A nanobody against an Amycolatopsis polyketide cyclase family protein

The starting design was a nanobody (VHH) modelled against an Amycolatopsis protein annotated as polyketide cyclase / dehydrase and lipid transport. It sat across a surface of helices and strands, touching it with all three CDR loops. Every structure and change in binding described here was computed, and none was measured.

Target sequence: MLRQGVTRSIGIAARPADVVAFVADPETMPRYAPEFAKSVTPSGAAWVAETSRGTLQVSPVVAAAAGTVDFHLTAADGSVTVAHTRTFANGDGAEFVFTLLLPESAAADVLADQGRVLEVELARLKELLETS

Starting nanobody: QVQLQESGGGLVQPGGSLRLSCAASGDISSMLSVGWYRQAPGHQRELVAVKYIGVRPEYTESVKGRFTISRDNARKMVYLQMNSLKPEDTAVYYCNAKEPYRDYDPRPPRRYWGQGTQVTVSS

Here is the predicted structure of the unmutated complex.
């Protein structure tokens, strides 16, 4: 059964490698996505995130040469959701793409709200990475 | 493996200034982040300042505008300039560095800590 994709992208005046390196560290999530991630702390071989959806284990899967960082988010019941990201060159800067796959049952207004939240989060990420 | 050693702590009056230094035993230019933490007696260690590659420094709210993190890669040094010091800034200050992520390794990257330097702001 197909899930419903929500994708947003943003141009960032930063080196693609710096974008990937920053995003790959789950501890940076609260800086650009504070409404989702209240805290992210290392715990043994993974990270634990306190989020709007409860406590999640975060396992990033990084392929830096491809510019991908996929966050495997494991809930207390063992269910796994993956947040997909990719960064690639855009002129002298970077393009950052973020995709979530929501359940088939997700209502249209939930999808629209998620899209608005992503736009805000990507704008914050841009502001953090565009520094002197 | 990198070793970190802090210096520059001491006793200072309220309103005074100190500059903390952190000497690294190896190259730190490739570290994902460098930072400073502090721990007061009876409290958990807390973030003071952090600098990620390509990102402006972040500071805990109580030190914004008073503290400045900087680094000198050629000298393998990280600094914390502390101005307008207050008694509540009294703590042991720790230098921290964090390695970047490794491909296909979901585990947290290696972190390095110094031994700490005492800062005492005496009323």
């Amino acid at each position: 059964m197909l899930r419903q994709g929500v994708t947003r992208s943003i141009g960032i005046a930063a080196r693609p490698a710096d974008v990937v390196a920053f995003v790959a560290d789950p501890e940076t999530m609260p800086r650009y996505a504070p409404e989702f991630a209240k805290s992210v702390t290392p715990s043994g071989a993974a990270w634990v995130a306190e989020t709007s959806r409860g406590t999640l284990q975060v396992s990033p899967v990084v392929a830096a040469a491809a510019g991908t960082v996929d966050f495997h988010l494991t809930a207390a019941d063992g269910s796994v959701t993956v947040a997909h990201t990719r960064t690639f060159a855009n002129g002298d800067g970077a393009e950052f793409v973020f995709t979530l796959l929501l359940p088939e049952s997700a209502a249209a207004d939930v999808l629209a709200d998620q899209g608005r939240v992503l736009e805000v989060e990507l704008a914050r990420l841009k502001e953090l990475l565009e520094t002197s | 493996q990198v070793q970190l050693q802090e210096s520059g702590g001491g006793l200072v009056q309220p309103g005074g200034s100190l500059r903390l230094s952190c000497a690294a035993s190896g190259d730190i230019s490739s570290m994902l982040s460098v930072g400073w933490y502090r721990q007061a007696p009876g409290h958990q260690r807390e973030l003071v300042a952090v600098k990620y590659i390509g990102v402006r420094p972040e500071y805990t709210e109580s030190v914004k505008g008073r503290f400045t993190i900087s680094r000198d890669n050629a000298r393998k040094m990280v600094y914390l300039q502390m101005n307008s010091l207050k008694p509540e800034d009294t703590a042991v200050y720790y230098c921290n560095a964090k390695e970047p992520y490794r491909d296909y390794d979901p585990r947290p990257p290696r972190r390095y800590w110094g031994q700490g330097t005492q800062v005492t702001v005496s009323s």

Residues are numbered sequentially along each chain, without an antibody numbering scheme. In the binder's CDR1, Leu32 rested on target Ala21 and Asp25. In CDR2, Tyr52 lay against target Phe22 and Thr28 and hydrogen-bonded to Asp25, while binder Val55, Arg56 and Glu58 met target Phe22, Thr131 and Arg31, respectively. In CDR3, Lys98 formed salt bridges with target Asp25 and Glu27, and binder Arg111 also paired with Glu27. The loop between them spread over target Trp47 and the stretch from Pro60 to Ala64. Each round was built on and compared with the baseline, the best design up to that point.

Round 1 tried V55T in CDR2, and predicted binding was reduced. Threonine kept the valine's contact with target Phe22 and also reached Leu129. The two side chains are similar in shape, so the likely cost was placing a hydroxyl among hydrophobic neighbours. Val55 stayed.

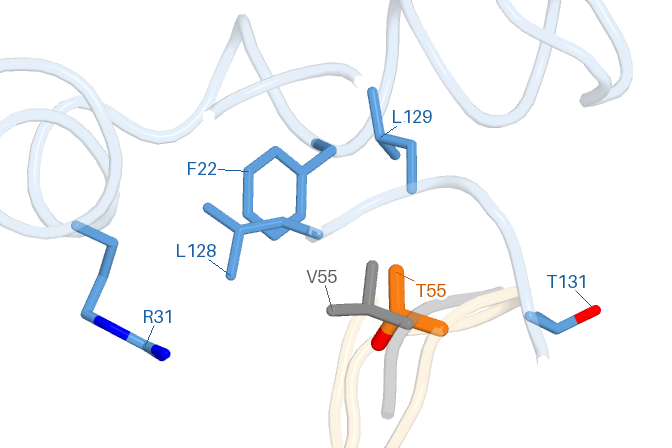
V55T near target Phe22, Leu128 and Leu129, with the old side chain in gray, the new one in orange and target residues in blue. The close-ups each come from a single predicted structure, whose polar contacts are dashed; the text goes by what most predictions agree on, which may be fewer bonds.

Round 2 made P106L in CDR3, which ranked lower. The proline had only grazed target Ala45, Trp47, Ser59 and Pro60. Leucine settled against target Val61, but binder Arg107 lost target Ala45 and binder Pro108 lost target Pro42. Proline, whose ring may have held this part of the loop in shape, was retained.

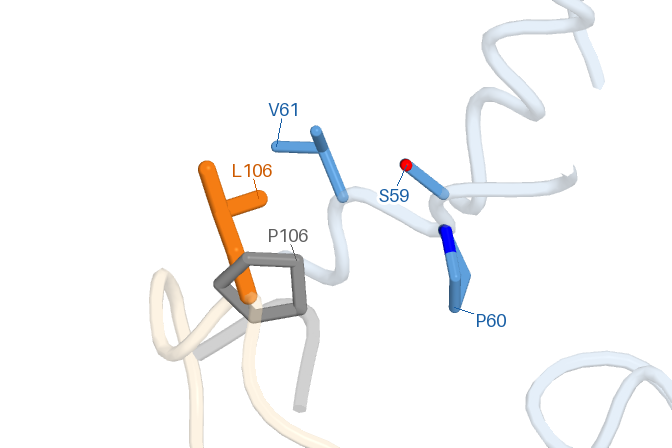
P106L beside target Ser59, Pro60 and Val61.

Round 3 combined I53T, E58R and Y101M, and predicted binding was greatly improved. Binder position 53 remained at the fringe of target Arg15 and Asp18. Binder Arg58 still touched target Arg31, but the salt bridge gave way to two nearby positive charges. Binder Met101 kept the tyrosine's contacts with target Ala24, Trp47 and Pro60 while giving up Val62, and binder Pro106 came to rest on target Pro60. A flexible methionine may have fitted this hydrophobic patch more easily, but the contacts did not explain so large a gain, and no single mutation could be credited. All three entered the baseline.

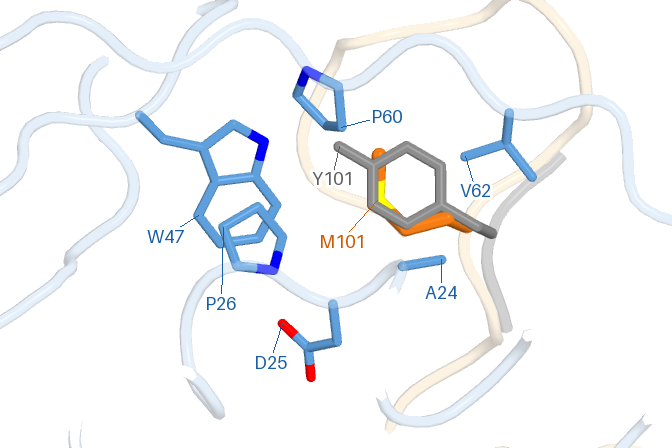
Y101M among target Ala24, Trp47, Pro60 and Val62.

With G54L, Y104P and R107M in round 4, the design ranked far lower. It could not be placed reliably on the target, so its new contacts were unknown. In the baseline, binder Gly54 lay at the edge of the interface, Arg107 touched target Ala45, and binder Tyr104 shared a backbone hydrogen bond with target Val62. Proline lacks an amide hydrogen and restricts the backbone, so it may have broken that pairing, although either other mutation could have contributed. None was kept.

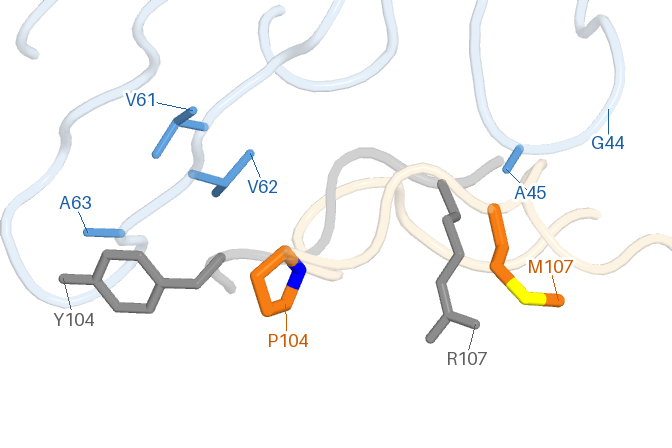
Y104P and R107M overlaid on the baseline pose, near target Ala45, Val61, Val62 and Ala63.

Round 5 introduced R58K, which was predicted to bind better. Lysine still lay against target Arg31, but without the close approach of like charges. Nearby, binder Val55 gained target Leu129, and the backbone of binder Arg56 gained hydrogen bonds to target Arg31 and the backbone of Leu128. The slimmer lysine seemed to let CDR2 seat more closely against the helices. This became the baseline.

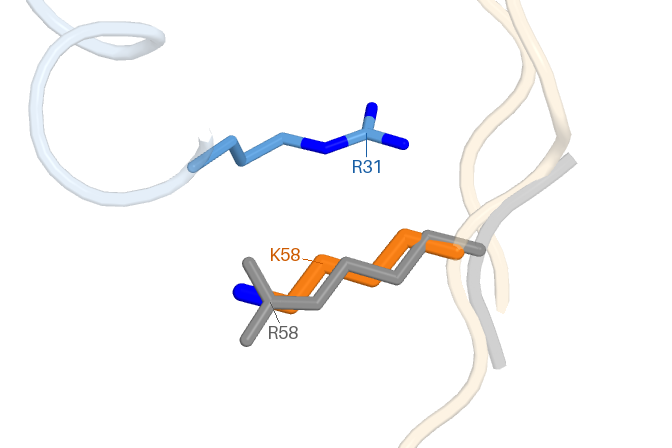
R58K next to target Arg31.

Round 6 brought together Y52S, R56K and K98Y, and predicted binding was sharply reduced. No dependable model of the complex emerged. In the baseline, binder Tyr52 had hydrogen-bonded to target Asp25, binder Arg56 had paired with target Glu127, and binder Lys98 had bridged target Asp25 and Glu27. Losing both an aromatic ring and a positive charge around that acidic pair was a plausible cause, though the effects could not be separated. The baseline stood.

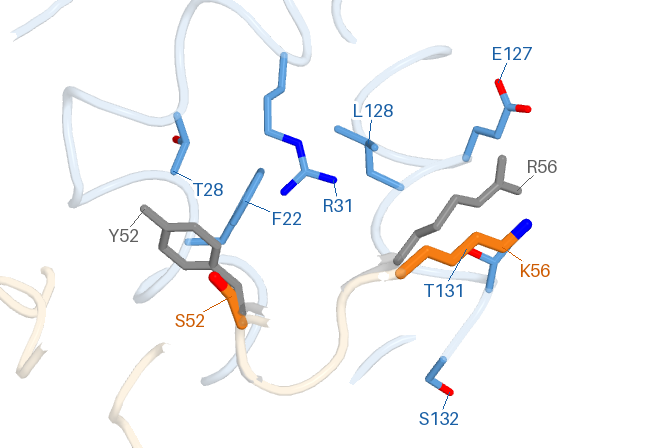
Y52S and R56K overlaid on the baseline pose, with target Phe22, Thr28, Arg31, Glu127 and Leu128.

In round 7, D103P ranked far lower. The aspartate had touched target Ala63 and hydrogen-bonded to the backbone of Ala64, whereas proline only brushed target Val62. Binder Tyr104 also lost target Val61, although binder Met101 picked up Val62. The missing hydrogen bond and a more constrained backbone probably both mattered, and Asp103 was kept.

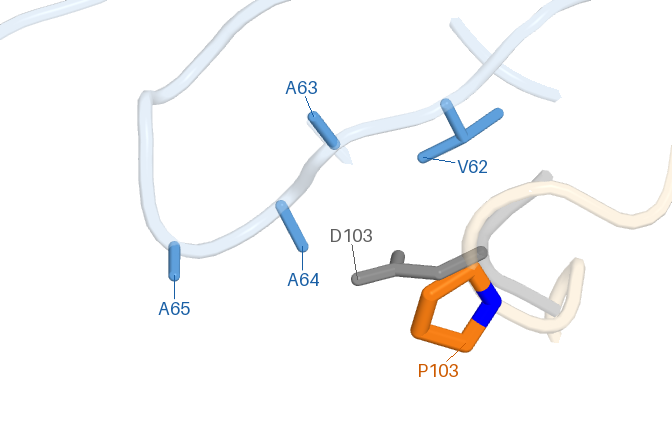
D103P alongside target Val62, Ala63, Ala64 and Ala65.

Round 8 tested D103Q, Y104F and P108I, and the variant was predicted to bind worse. Binder Gln103 preserved the hydrogen bond to target Ala64 but lost Ala63. Binder Phe104 held the backbone pairing with target Val62 but lost Val61. Binder Ile108 kept the proline's contacts and added a backbone hydrogen bond with target Ala45, which binder Arg107 no longer touched, while binder Met101 gained target Val62. Small packing losses or a looser loop may have outweighed the additions. The set was dropped.

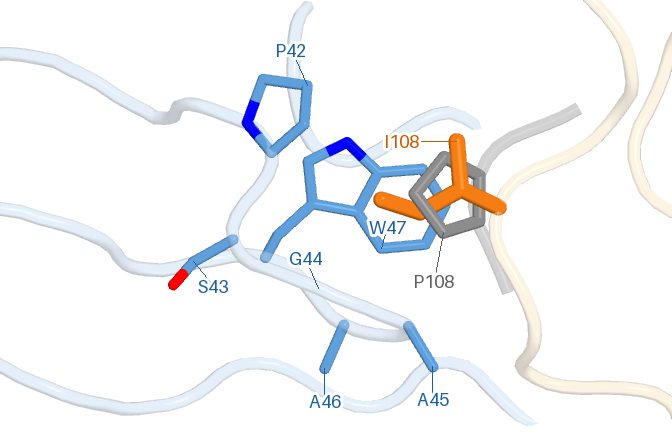
P108I against target Pro42, Ala45, Ala46 and Trp47.

Round 9 made R102K, leaving predicted binding essentially unchanged. Both side chains made only glancing contact with target Val62, consistent with one long, positive residue standing in for another outside the main interface. Arg102 remained in the baseline.

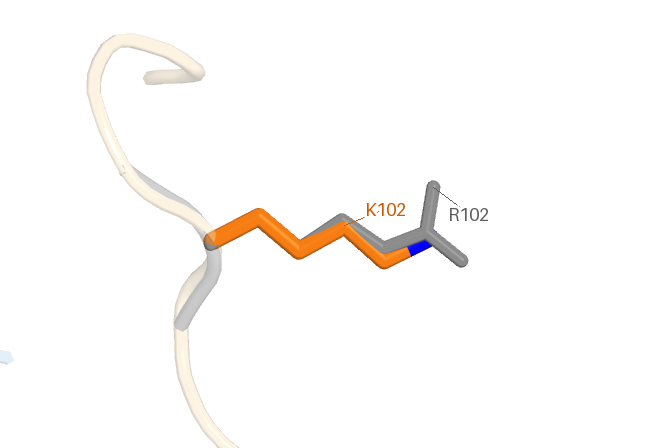
R102K, with no target residue close enough to be drawn.

Round 10 combined Y52N, P57Y and D103F and ranked far lower, with no trustworthy placement on the target. Binder Pro57 had hardly touched target Arg31, but binder Tyr52 and Asp103 had supplied hydrogen bonds to target Asp25 and Ala64, respectively. Asparagine has much less reach than tyrosine, and a phenylalanine side chain cannot replace the aspartate's hydrogen bond, so both loops may have been weakened at once. All three mutations were discarded.

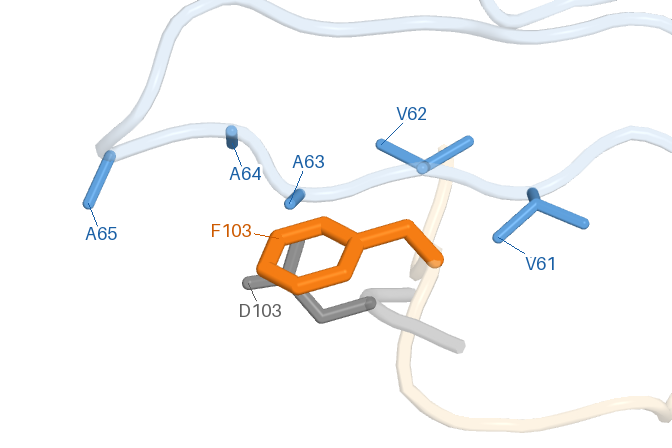
D103F overlaid on the baseline pose, beside target Val61 through Ala65.

In round 11, K98R was predicted to bind much worse. Arginine formed salt bridges with target Asp25 and Glu27 just as lysine had, and the only new feature was that binder Lys58 came close to the like charge of target Arg31. The contacts did not account for a loss this large, though the bulkier arginine may have shifted how the binder sat. Lys98 stayed.

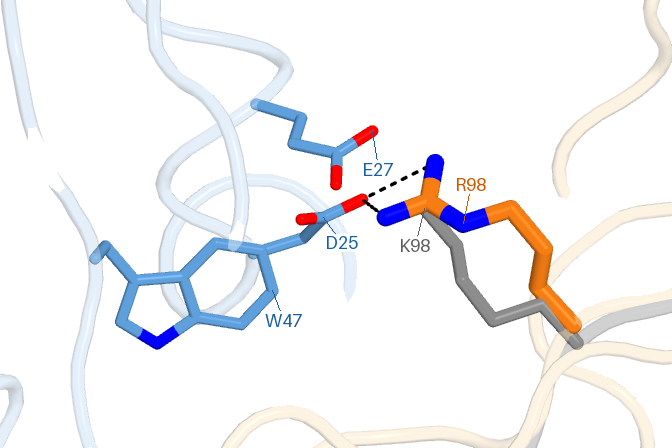
K98R with target Asp25, Glu27 and Trp47.

Round 12 tried R102L, and predicted binding was greatly reduced. The variant had no reliable bound arrangement, which the arginine's faint contact with target Val62 did not explain. Since lysine had been tolerated, a charged or polar side chain here may have supported the loop's conformation or its exposure to water. The mutation was not kept.

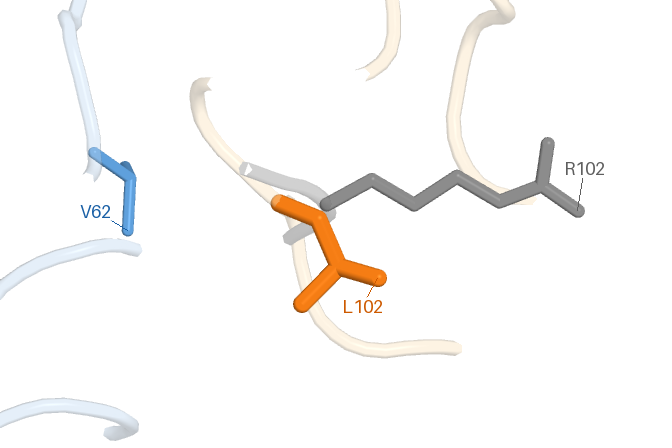
R102L overlaid on the baseline pose, near target Val62.

Round 13 introduced Y52F, Y104G and P108L, and the design ranked far lower. Its position on the target was uncertain. Phenylalanine lacked the hydroxyl with which binder Tyr52 presumably bonded to target Asp25, glycine removed the ring that had lain on target Val61 and Ala63, and leucine replaced a rigid proline beside target Trp47. Any of these could have contributed, and the baseline was left as it was.

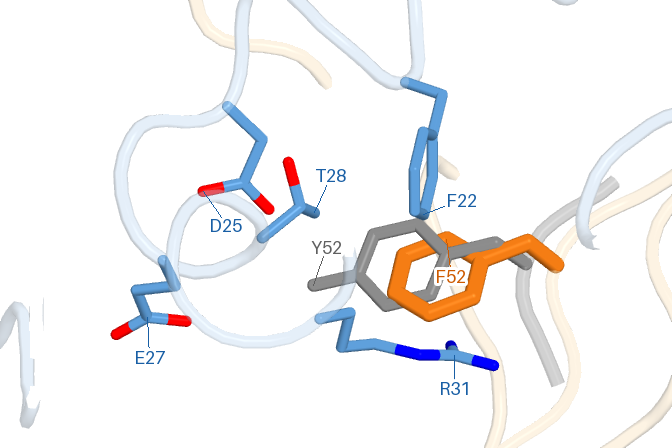
Y52F overlaid on the baseline pose, among target Phe22, Asp25, Thr28 and Arg31.

Round 14 made K58E, restoring the starting residue, and predicted binding was reduced. Glutamate regained its salt bridge with target Arg31. However, binder Val55 lost target Leu129, and binder Arg56 lost its backbone hydrogen bonds to target Arg31 and Leu128. These were the contacts that had arrived with lysine in round 5, suggesting that the seating of CDR2 was worth more than the charge pair. Lys58 was retained.

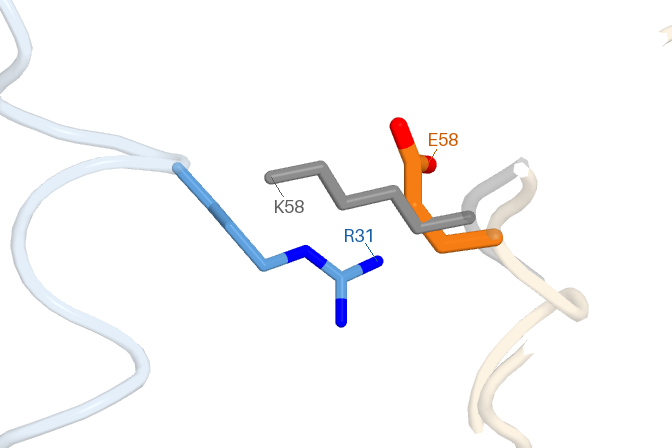
K58E next to target Arg31.

With R56K, K98R and M101Y in round 15, the variant was predicted to bind far worse. Binder Lys56 touched target Thr131 in place of the arginine's bonds to Arg31, Glu127 and Leu128, while binder Arg98 kept the salt bridges. Binder Tyr101 covered more of the target than methionine had and hydrogen-bonded to Trp47. Elsewhere, binder Gly54 gained a backbone hydrogen bond to target Ser132, but binder Val55 and Pro109 lost target Leu129 and Trp47, respectively. K98R alone had already been very costly, so the other two mutations could not be judged. None was carried forward.

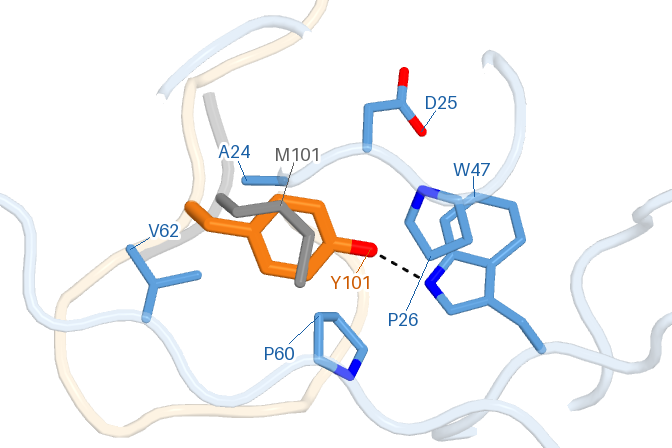
M101Y among target Ala24, Asp25, Pro26, Trp47, Pro60 and Val62.

Round 16 tested L32H, Y104H and P106A, and predicted binding was strongly reduced. Binder His32 left target Ala21 and hydrogen-bonded to Asp25, while binder Tyr52 lost its hold on that same aspartate. Binder His104 kept only the backbone pairing with target Val62, and binder Ala106 still touched target Ser59 and Pro60 but lost a backbone hydrogen bond to Trp47. Binder Val55 also lost target Leu128, and binder Lys58 drew near the charge of target Arg31. Competition for Asp25 and thinner CDR3 packing were both possible causes. The baseline was kept.

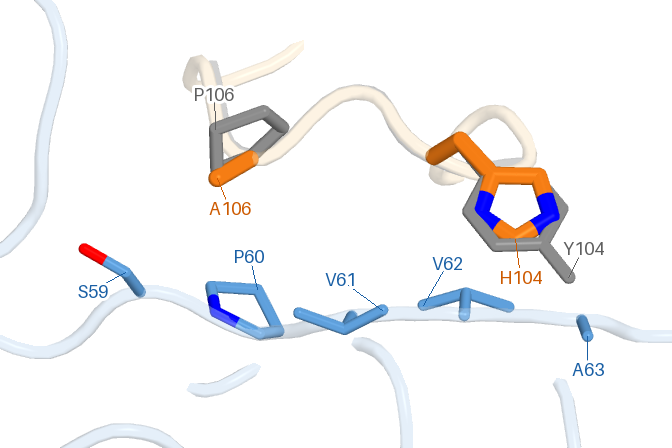
P106A and Y104H along target Ser59 through Ala63.

In round 17, P108F ranked far lower and gave no credible pose. The proline had nestled against target Pro42, Ala45, Ala46 and Trp47. Isoleucine had preserved those contacts in round 8, albeit in a lower-ranking variant, so the aromatic ring may have been too large for the site, in addition to any loss of loop rigidity. Pro108 stayed.

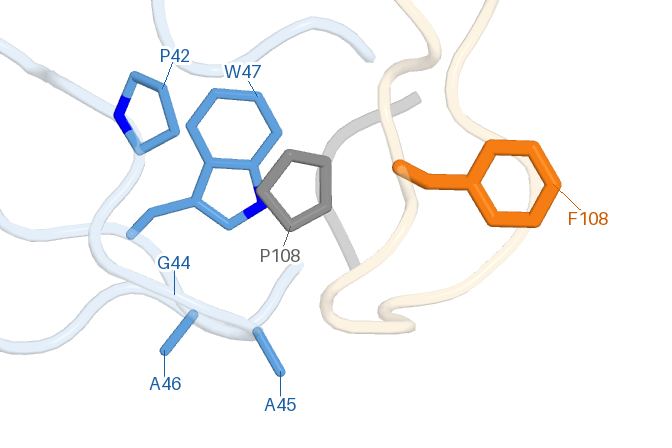
P108F overlaid on the baseline pose, against target Pro42, Ala45, Ala46 and Trp47.

The best design overall was the one from round 5, carrying I53T, E58K and Y101M relative to the start. It ranked far higher than the starting nanobody, and its interface was predicted with confidence.

Final nanobody: QVQLQESGGGLVQPGGSLRLSCAASGDISSMLSVGWYRQAPGHQRELVAVKYTGVRPKYTESVKGRFTISRDNARKMVYLQMNSLKPEDTAVYYCNAKEPMRDYDPRPPRRYWGQGTQVTVSS

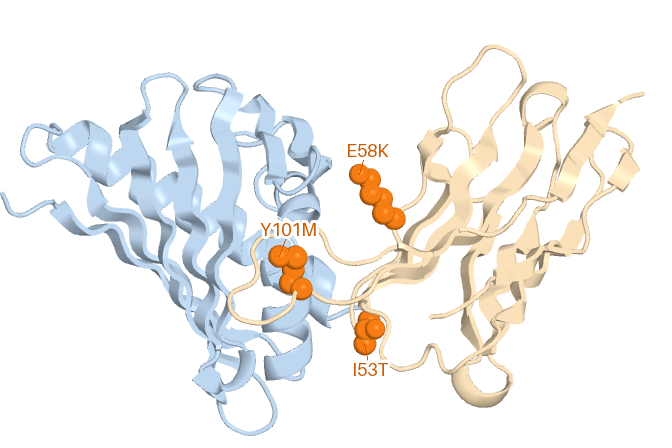
The whole final complex, with the target in pale blue, the binder in pale orange and side chains that differ from the start as orange spheres.

The predictions favored a binder that met the target's acidic Asp25 and Glu27 with lysine at position 98, accompanied by binder Tyr52, Leu32 and Arg111, although those three were never changed alone. Along the helices bearing target Phe22, Arg31 and Glu127 to Leu129, they favored a nonpolar valine at binder position 55 and lysine at 58, with Arg56 supplying backbone hydrogen bonds and a salt bridge.

Over target Trp47 and Pro60 to Ala64, the preferred CDR3 offered a hydrogen-bond acceptor at Asp103, aromatic packing and backbone pairing at Tyr104, and compact prolines at 106 and 108. Hydrophobic Met101 and peripheral Thr53 belonged to the largest predicted gain, but their separate shares remained unknown. Binder position 102 accepted either arginine or lysine.

The single mutations to avoid, on these predictions, were threonine at 55, glutamate or arginine in place of Lys58, arginine at 98, leucine at 102 or 106, proline at 103 and phenylalanine at 108. A conserved charge or an added salt bridge did not ensure better predicted binding, and a new contact tended not to pay when neighbouring residues lost theirs.